The target is a DUF3630 family protein from Aeromonas: MDEASGTLLLAHHNLDWDNFPALAAGLLDEWELELLLQDSGADRHSWQLGFEGTRIWLHFEHYSGCWLSADDEEGRATLRWLSQRYKD

The starting antibody Fv, with heavy chain (HC) and light chain (LC) each numbered sequentially: VH: EVQLVESGGGLVQPGGSLRLSCAASGFSISDRAIHWVRQAPGKGLEWVGWIYLIVGGTDYADSVKGRFTISADTSKNTAYLQMNSLRAEDTAVYYCARHARSAAYWGQGTLVTVSS VL: DIQMTQSPSSLSASVGDRVTITCRASQDITVMLAWYQQKPGKAPKLLIYSASNLGSGVPSRFSGSGSGTDFTLTISSLQPEDFATYYCQQKEGTPRTFGQGTKVEIK

Modelled complex:
Amino acid sequence: MDEASGTLLLAHHNLDWDNFPALAAGLLDEWELELLLQDSGADRHSWQLGFEGTRIWLHFEHYSGCWLSADDEEGRATLRWLSQRYKD
Amino acid sequence: EVQLVESGGGLVQPGGSLRLSCAASGFSISDRAIHWVRQAPGKGLEWVGWIYLIVGGTDYADSVKGRFTISADTSKNTAYLQMNSLRAEDTAVYYCARHARSAAYWGQGTLVTVSS
Amino acid sequence: DIQMTQSPSSLSASVGDRVTITCRASQDITVMLAWYQQKPGKAPKLLIYSASNLGSGVPSRFSGSGSGTDFTLTISSLQPEDFATYYCQQKEGTPRTFGQGTKVEIK
């Protein structure tokens, strides 16, 4: 997890716009996250996820890859804990 | 097997104090929020408060704020509800609960009766 | 605080009937809503999470719908074991408020 930005990069081989939903579904199951909102554009996905009422964002952009982020310190603390508990 | 067991309920006079315990097994209370929910006889469910150790926080319903305190002892895997300045309207069955994405785990409840 | 208003407060229905229960939030909660079933003397049981997802081990005759402020729990074909009180709970904010409950009685 990048502590300066509170962003967690997800490294997956051959990730693209079409296969992102399957990766995301796997992450939701493994990390026990709730899907709150699903938004997609031509070259991006932005999913809002829930953990204990805390909101976490899952992003995909074709050139930037895939990452998780949070908007506040509670969310960033939750993300940090999740990454340590479930890191690959 | 995830389990939660409440204890410490009983009869107490108005203005008194009582501490409830929520003993957890099958998971660490450091990993999830632990909620306290109460139900007065013949009434609906009322959220009392929670402890969320991941962010180190607690929060309470307005009806109990300032009188009740939630804490945890991770070495015993147990959460506590300290109830002070008890009133007749605090009479209820008190549950502790933990949620997962597709499941919820509740204890069987412990009865607190506040009466002269 | 977010207020949750359930309707109706009670209903009677026959086995096989379609039953609907509604829940209204005082502000937008997106899909942060759960439905619970409670039988006398027992702890509540999760039926629906995130407004529309079936809880683990819950029969498929239960379904939930809605987003924002208006939510519905549906029992497609009421069974004798569905005699219970049903609660919605918002999980958008704290306090995690419940609706007042809907008692379902079998004729």

All structures and outcomes here come from computational prediction, not experiment.

## Mutant 1

HC V to M at position 55 joins LC V to L at 31 and E to D at 92. The original residues contact target E74, L36 and R55, respectively. The mutant is predicted to diminish binding. Those contacts persist, but hydrogen bonds from HC Y52 to target T78 and HC R101 to the target L28 backbone disappear, suggesting a subtle shift in fit.

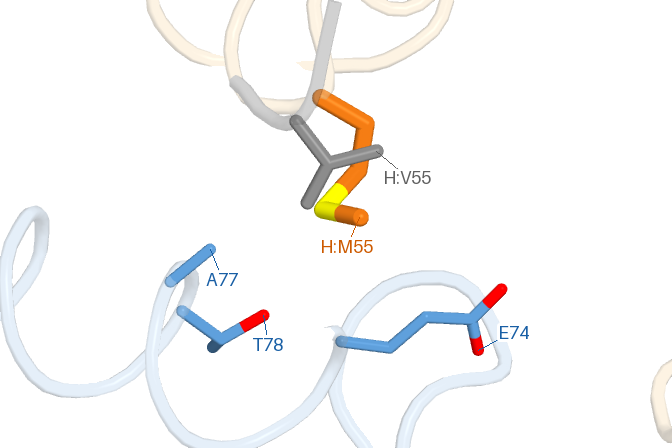
HC V to M at position 55 beside target E74, A77 and T78, with the old side chain gray, the new orange and the target blue. Dashes in these pictures mark polar contacts in a single prediction; the description keeps to bonds found in a majority of the models.

## Mutant 2

HC A33, whose backbone hydrogen-bonds to target E52, becomes N, and LC K91, salt-bridged to target E34, becomes R. Predicted binding diminishes sharply. No reliable complex emerges; either larger side chain might crowd the interface.

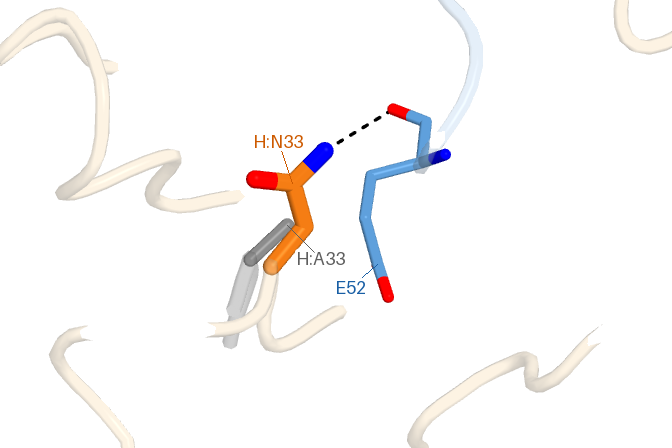
HC A to N at position 33, near target E52.

## Mutant 3

The same pair returns with HC D to N at position 31, which rests against target W81. Again, binding is predicted to diminish greatly. The placement remains uncertain, so neutralizing HC D31 offers no apparent rescue.

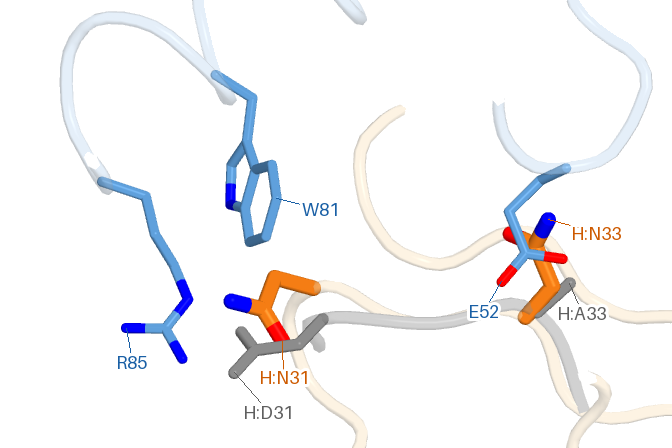
HC A to N at position 33 and D to N at 31, overlaid on the parent's pose with target E52, W81 and R85.

## Mutant 4

The HC mutations are D to F at position 31, beside target W81, and R to K at 101. HC R101 salt-bridges target D29, hydrogen-bonds to the L28 and L33 backbones, and lies along E32 through E34. Together they are predicted to diminish binding severely. Docking is unresolved. Lysine keeps the charge but may not reproduce arginine's branched hydrogen bonding, and the phenylalanine could also contribute.

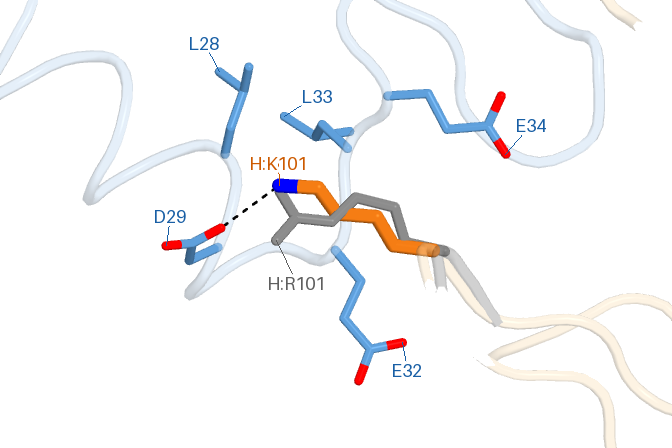
HC R to K at position 101, with target L28, D29, E32, L33 and E34.

## Mutant 5

This mutant combines HC D to R at position 31, A to N at 33 and I to F at 54. HC I54 nestles against target F51 and W81; the others contact W81 and E52. Predicted binding diminishes steeply, leaving no trustworthy pose. Asparagine at HC 33 is a recurring suspect, though never tested alone.

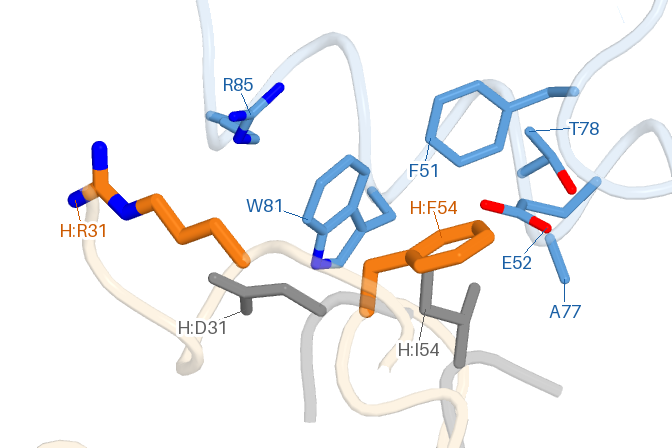
HC I to F at position 54 and D to R at 31, near target F51, E52 and W81.

## Mutant 6

HC A to G at position 33, the backbone partner of target E52, accompanies HC A to H at 100, which only grazes target E32. The pair is predicted to boost binding and becomes the parent. HC G33 keeps the backbone bond, while H100 hydrogen-bonds to target E52 and the E32 backbone and packs against E32 and F51. Histidine plausibly fills underused space with a ring suited to both polar and aromatic neighbors; glycine may make room.

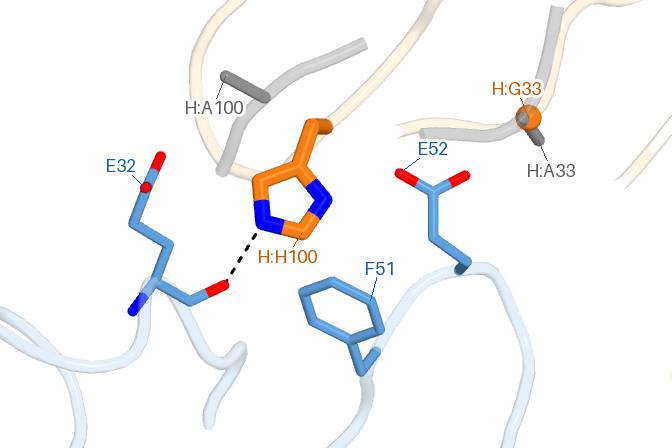
HC A to H at position 100 and A to G at 33, with target E32, F51 and E52.

## Mutant 7

HC R to W at position 32 replaces a salt-bridge partner of target E32. HC Y to F at 52 alters a residue that packs against target E52 and hydrogen-bonds to T78. A large drop in binding is predicted. Both new rings contact target F51, but the salt bridge and T78 bond are gone, as is HC H100's bond to target E52. Aromatic packing seemingly cannot compensate.

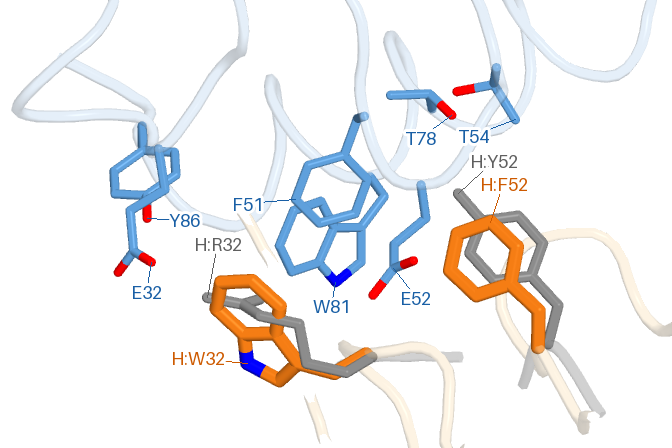
HC R to W at position 32 and Y to F at 52, near target E32, F51, E52 and T78.

## Mutant 8

HC R to Y at position 32 revisits the salt bridge to target E32, alongside LC T to V at 30, now only brushing target L37 and R55. This combination is predicted to diminish binding. HC Y32 hydrogen-bonds to target E32, and LC V30 stays peripheral. A neutral donor probably serves this acidic patch less well than arginine.

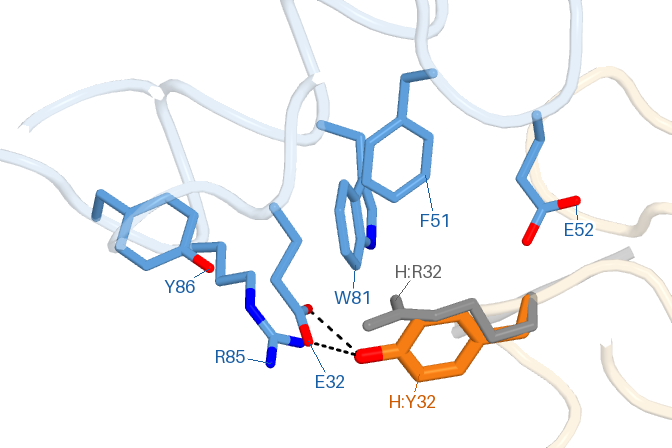
HC R to Y at position 32, near target E32, F51 and E52.

## Mutant 9

HC Y to F at position 52, the partner of target E52 and T78, now comes with LC K to Q at 91, which in this parent merely skims target G53. The mutations are predicted to boost binding, and both carry forward. HC F52 gives up the T78 bond and packs against target F51 and E52, while LC Q91 remains marginal. The hydroxyl appears dispensable, pointing to HC W32 as mutant 7's likelier problem.

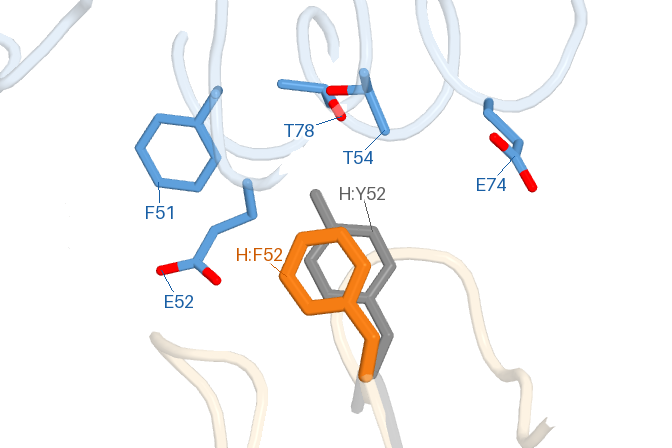
HC Y to F at position 52, with target F51, E52 and T78.

## Mutant 10

HC R to N at position 101 changes the residue gripping target L28, D29 and E32 through E34. LC E to M at 92 changes the salt-bridge partner of target R55. Binding is predicted to diminish. HC N101 only hydrogen-bonds to the target E32 backbone, and LC M92 scarcely reaches the target. Losing both charge pairs is the likely cost.

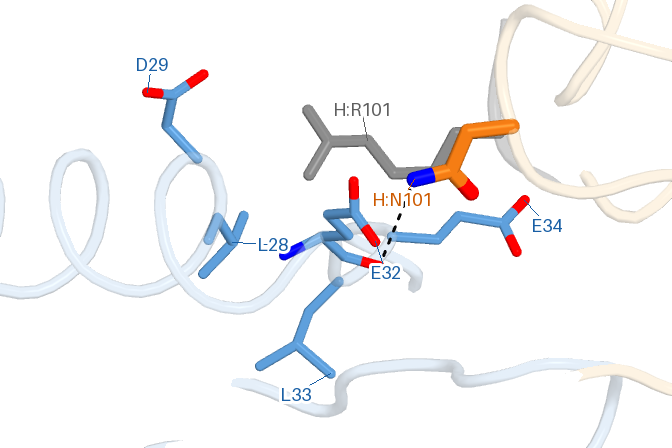
HC R to N at position 101, with target L28, D29, E32, L33 and E34.

## Mutant 11

The HC receives F to L at position 52, L to M at 53 and H to R at 100. HC F52 and H100 both contact target F51 and E52; L53 has no consistent partner. These mutations are predicted to diminish binding substantially. No dependable pose remains, perhaps because both rings against target F51 are removed.

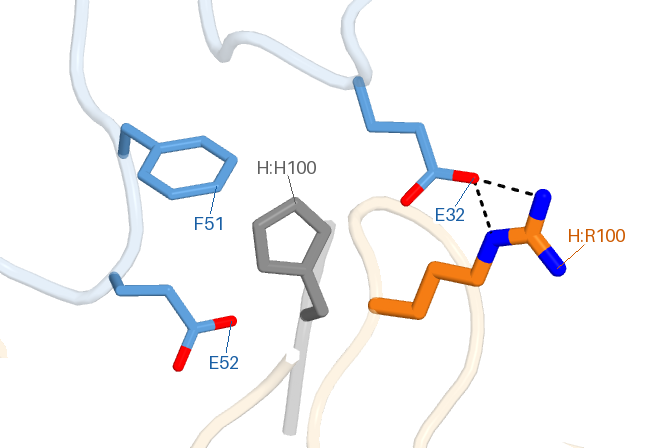
HC H to R at position 100, near target E32, F51 and E52.

## Mutant 12

HC H to I at position 99 and H to A at 100 join LC R to W at 96. HC H99 grazes target E52, H100 bridges E32, F51 and E52, and LC R96 hydrogen-bonds to the E52 backbone. Predicted binding diminishes drastically. The complex is poorly defined, plausibly because nonpolar replacements strip hydrogen-bond partners from around target E52.

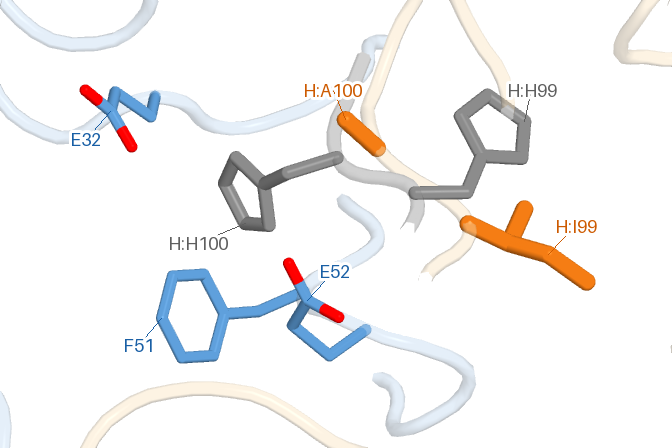
HC H to A at position 100 and H to I at 99, with target E32, F51 and E52.

## Mutant 13

The LC takes M to E at position 32, E to Q at 92 and R to K at 96. The old residues pack against target L36, salt-bridge R55 and bond to the E52 backbone, respectively. The trio is predicted to boost binding and becomes the parent. LC E32 keeps the L36 contact and takes over the R55 salt bridge, LC Q92 bonds to target R55 through a backbone hydrogen bond, and LC K96 preserves the E52 bond. The acid may be better placed at LC 32, although no mutation is isolated.

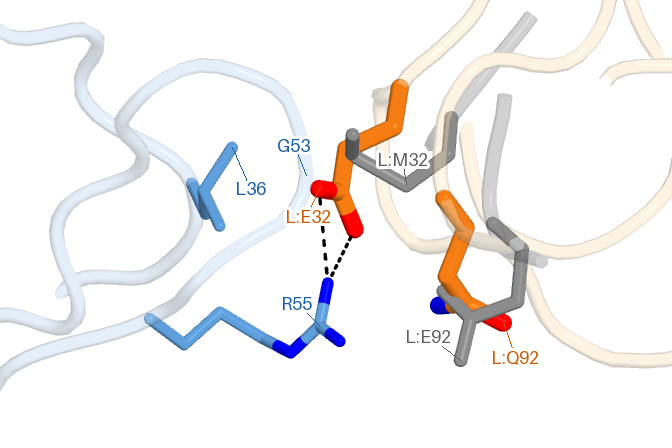
LC M to E at position 32 and E to Q at 92, with target L36, G53 and R55.

## Mutant 14

HC G to Y at position 33, backbone-bonded to target E52, pairs with LC S to T at 50, hydrogen-bonded to target E34. The mutant is predicted to diminish binding greatly. It has no credible docking; as with asparagine, bulk at HC 33 may obstruct the backbone's approach.

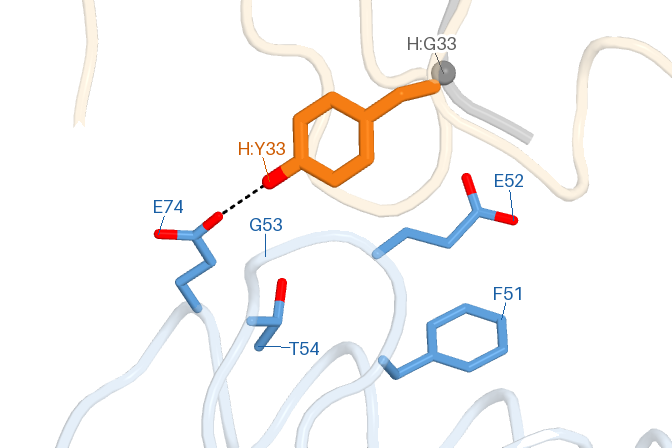
HC G to Y at position 33, near target F51, E52 and G53.

## Mutant 15

HC D to Y at position 31, against target W81, accompanies HC H to R at 100, against target E32, F51 and E52. Predicted binding diminishes markedly. HC Y31 adds contacts with target E32, R85 and Y86, and HC R100 salt-bridges target E32 but abandons F51 and E52. LC K96 also loses its bond to target E52. Gains at the edge apparently cannot offset these central losses.

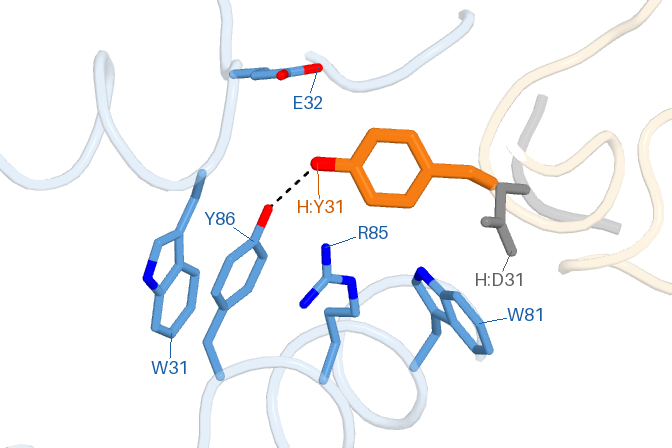
HC D to Y at position 31, near target E32, W81, R85 and Y86.

## What the predictions favor

Mutant 13 is the best design, predicted to bind far better than the start. It carries HC G33, F52 and H100 with LC E32, Q91, Q92 and K96.

Its sequence is: VH: EVQLVESGGGLVQPGGSLRLSCAASGFSISDRGIHWVRQAPGKGLEWVGWIFLIVGGTDYADSVKGRFTISADTSKNTAYLQMNSLRAEDTAVYYCARHHRSAAYWGQGTLVTVSS VL: DIQMTQSPSSLSASVGDRVTITCRASQDITVELAWYQQKPGKAPKLLIYSASNLGSGVPSRFSGSGSGTDFTLTISSLQPEDFATYYCQQQQGTPKTFGQGTKVEIK

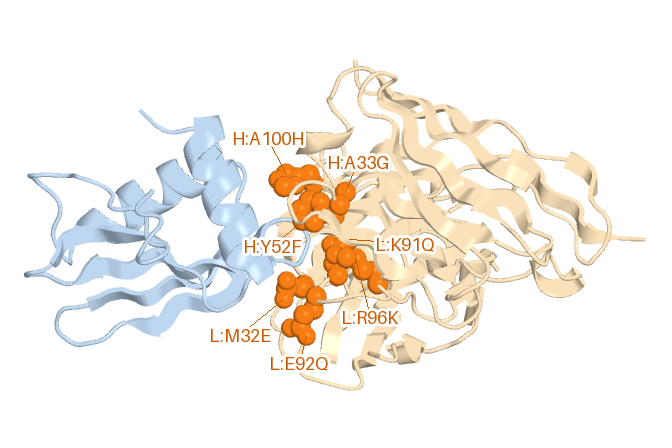
The final complex, with the target pale blue, the binder pale orange and mutated side chains as orange spheres.

The predictions favor close engagement of target F51 and E52 by a tiny residue at HC 33, an aromatic ring at HC 52, histidine at HC 100 and a basic hydrogen-bond donor at LC 96. Arginines at HC 32 and 101 suit target E32 and D29, while glutamate at LC 32 suits target R55. Compact hydrophobic residues at HC 54, HC 55 and LC 31 cover target W81, A77 and L36, and LC S50 bonds to target E34.

Although every mutation was tested in combination, the pattern argues against enlarging HC 33, replacing either HC arginine, or trading HC H100's central contacts for peripheral ones.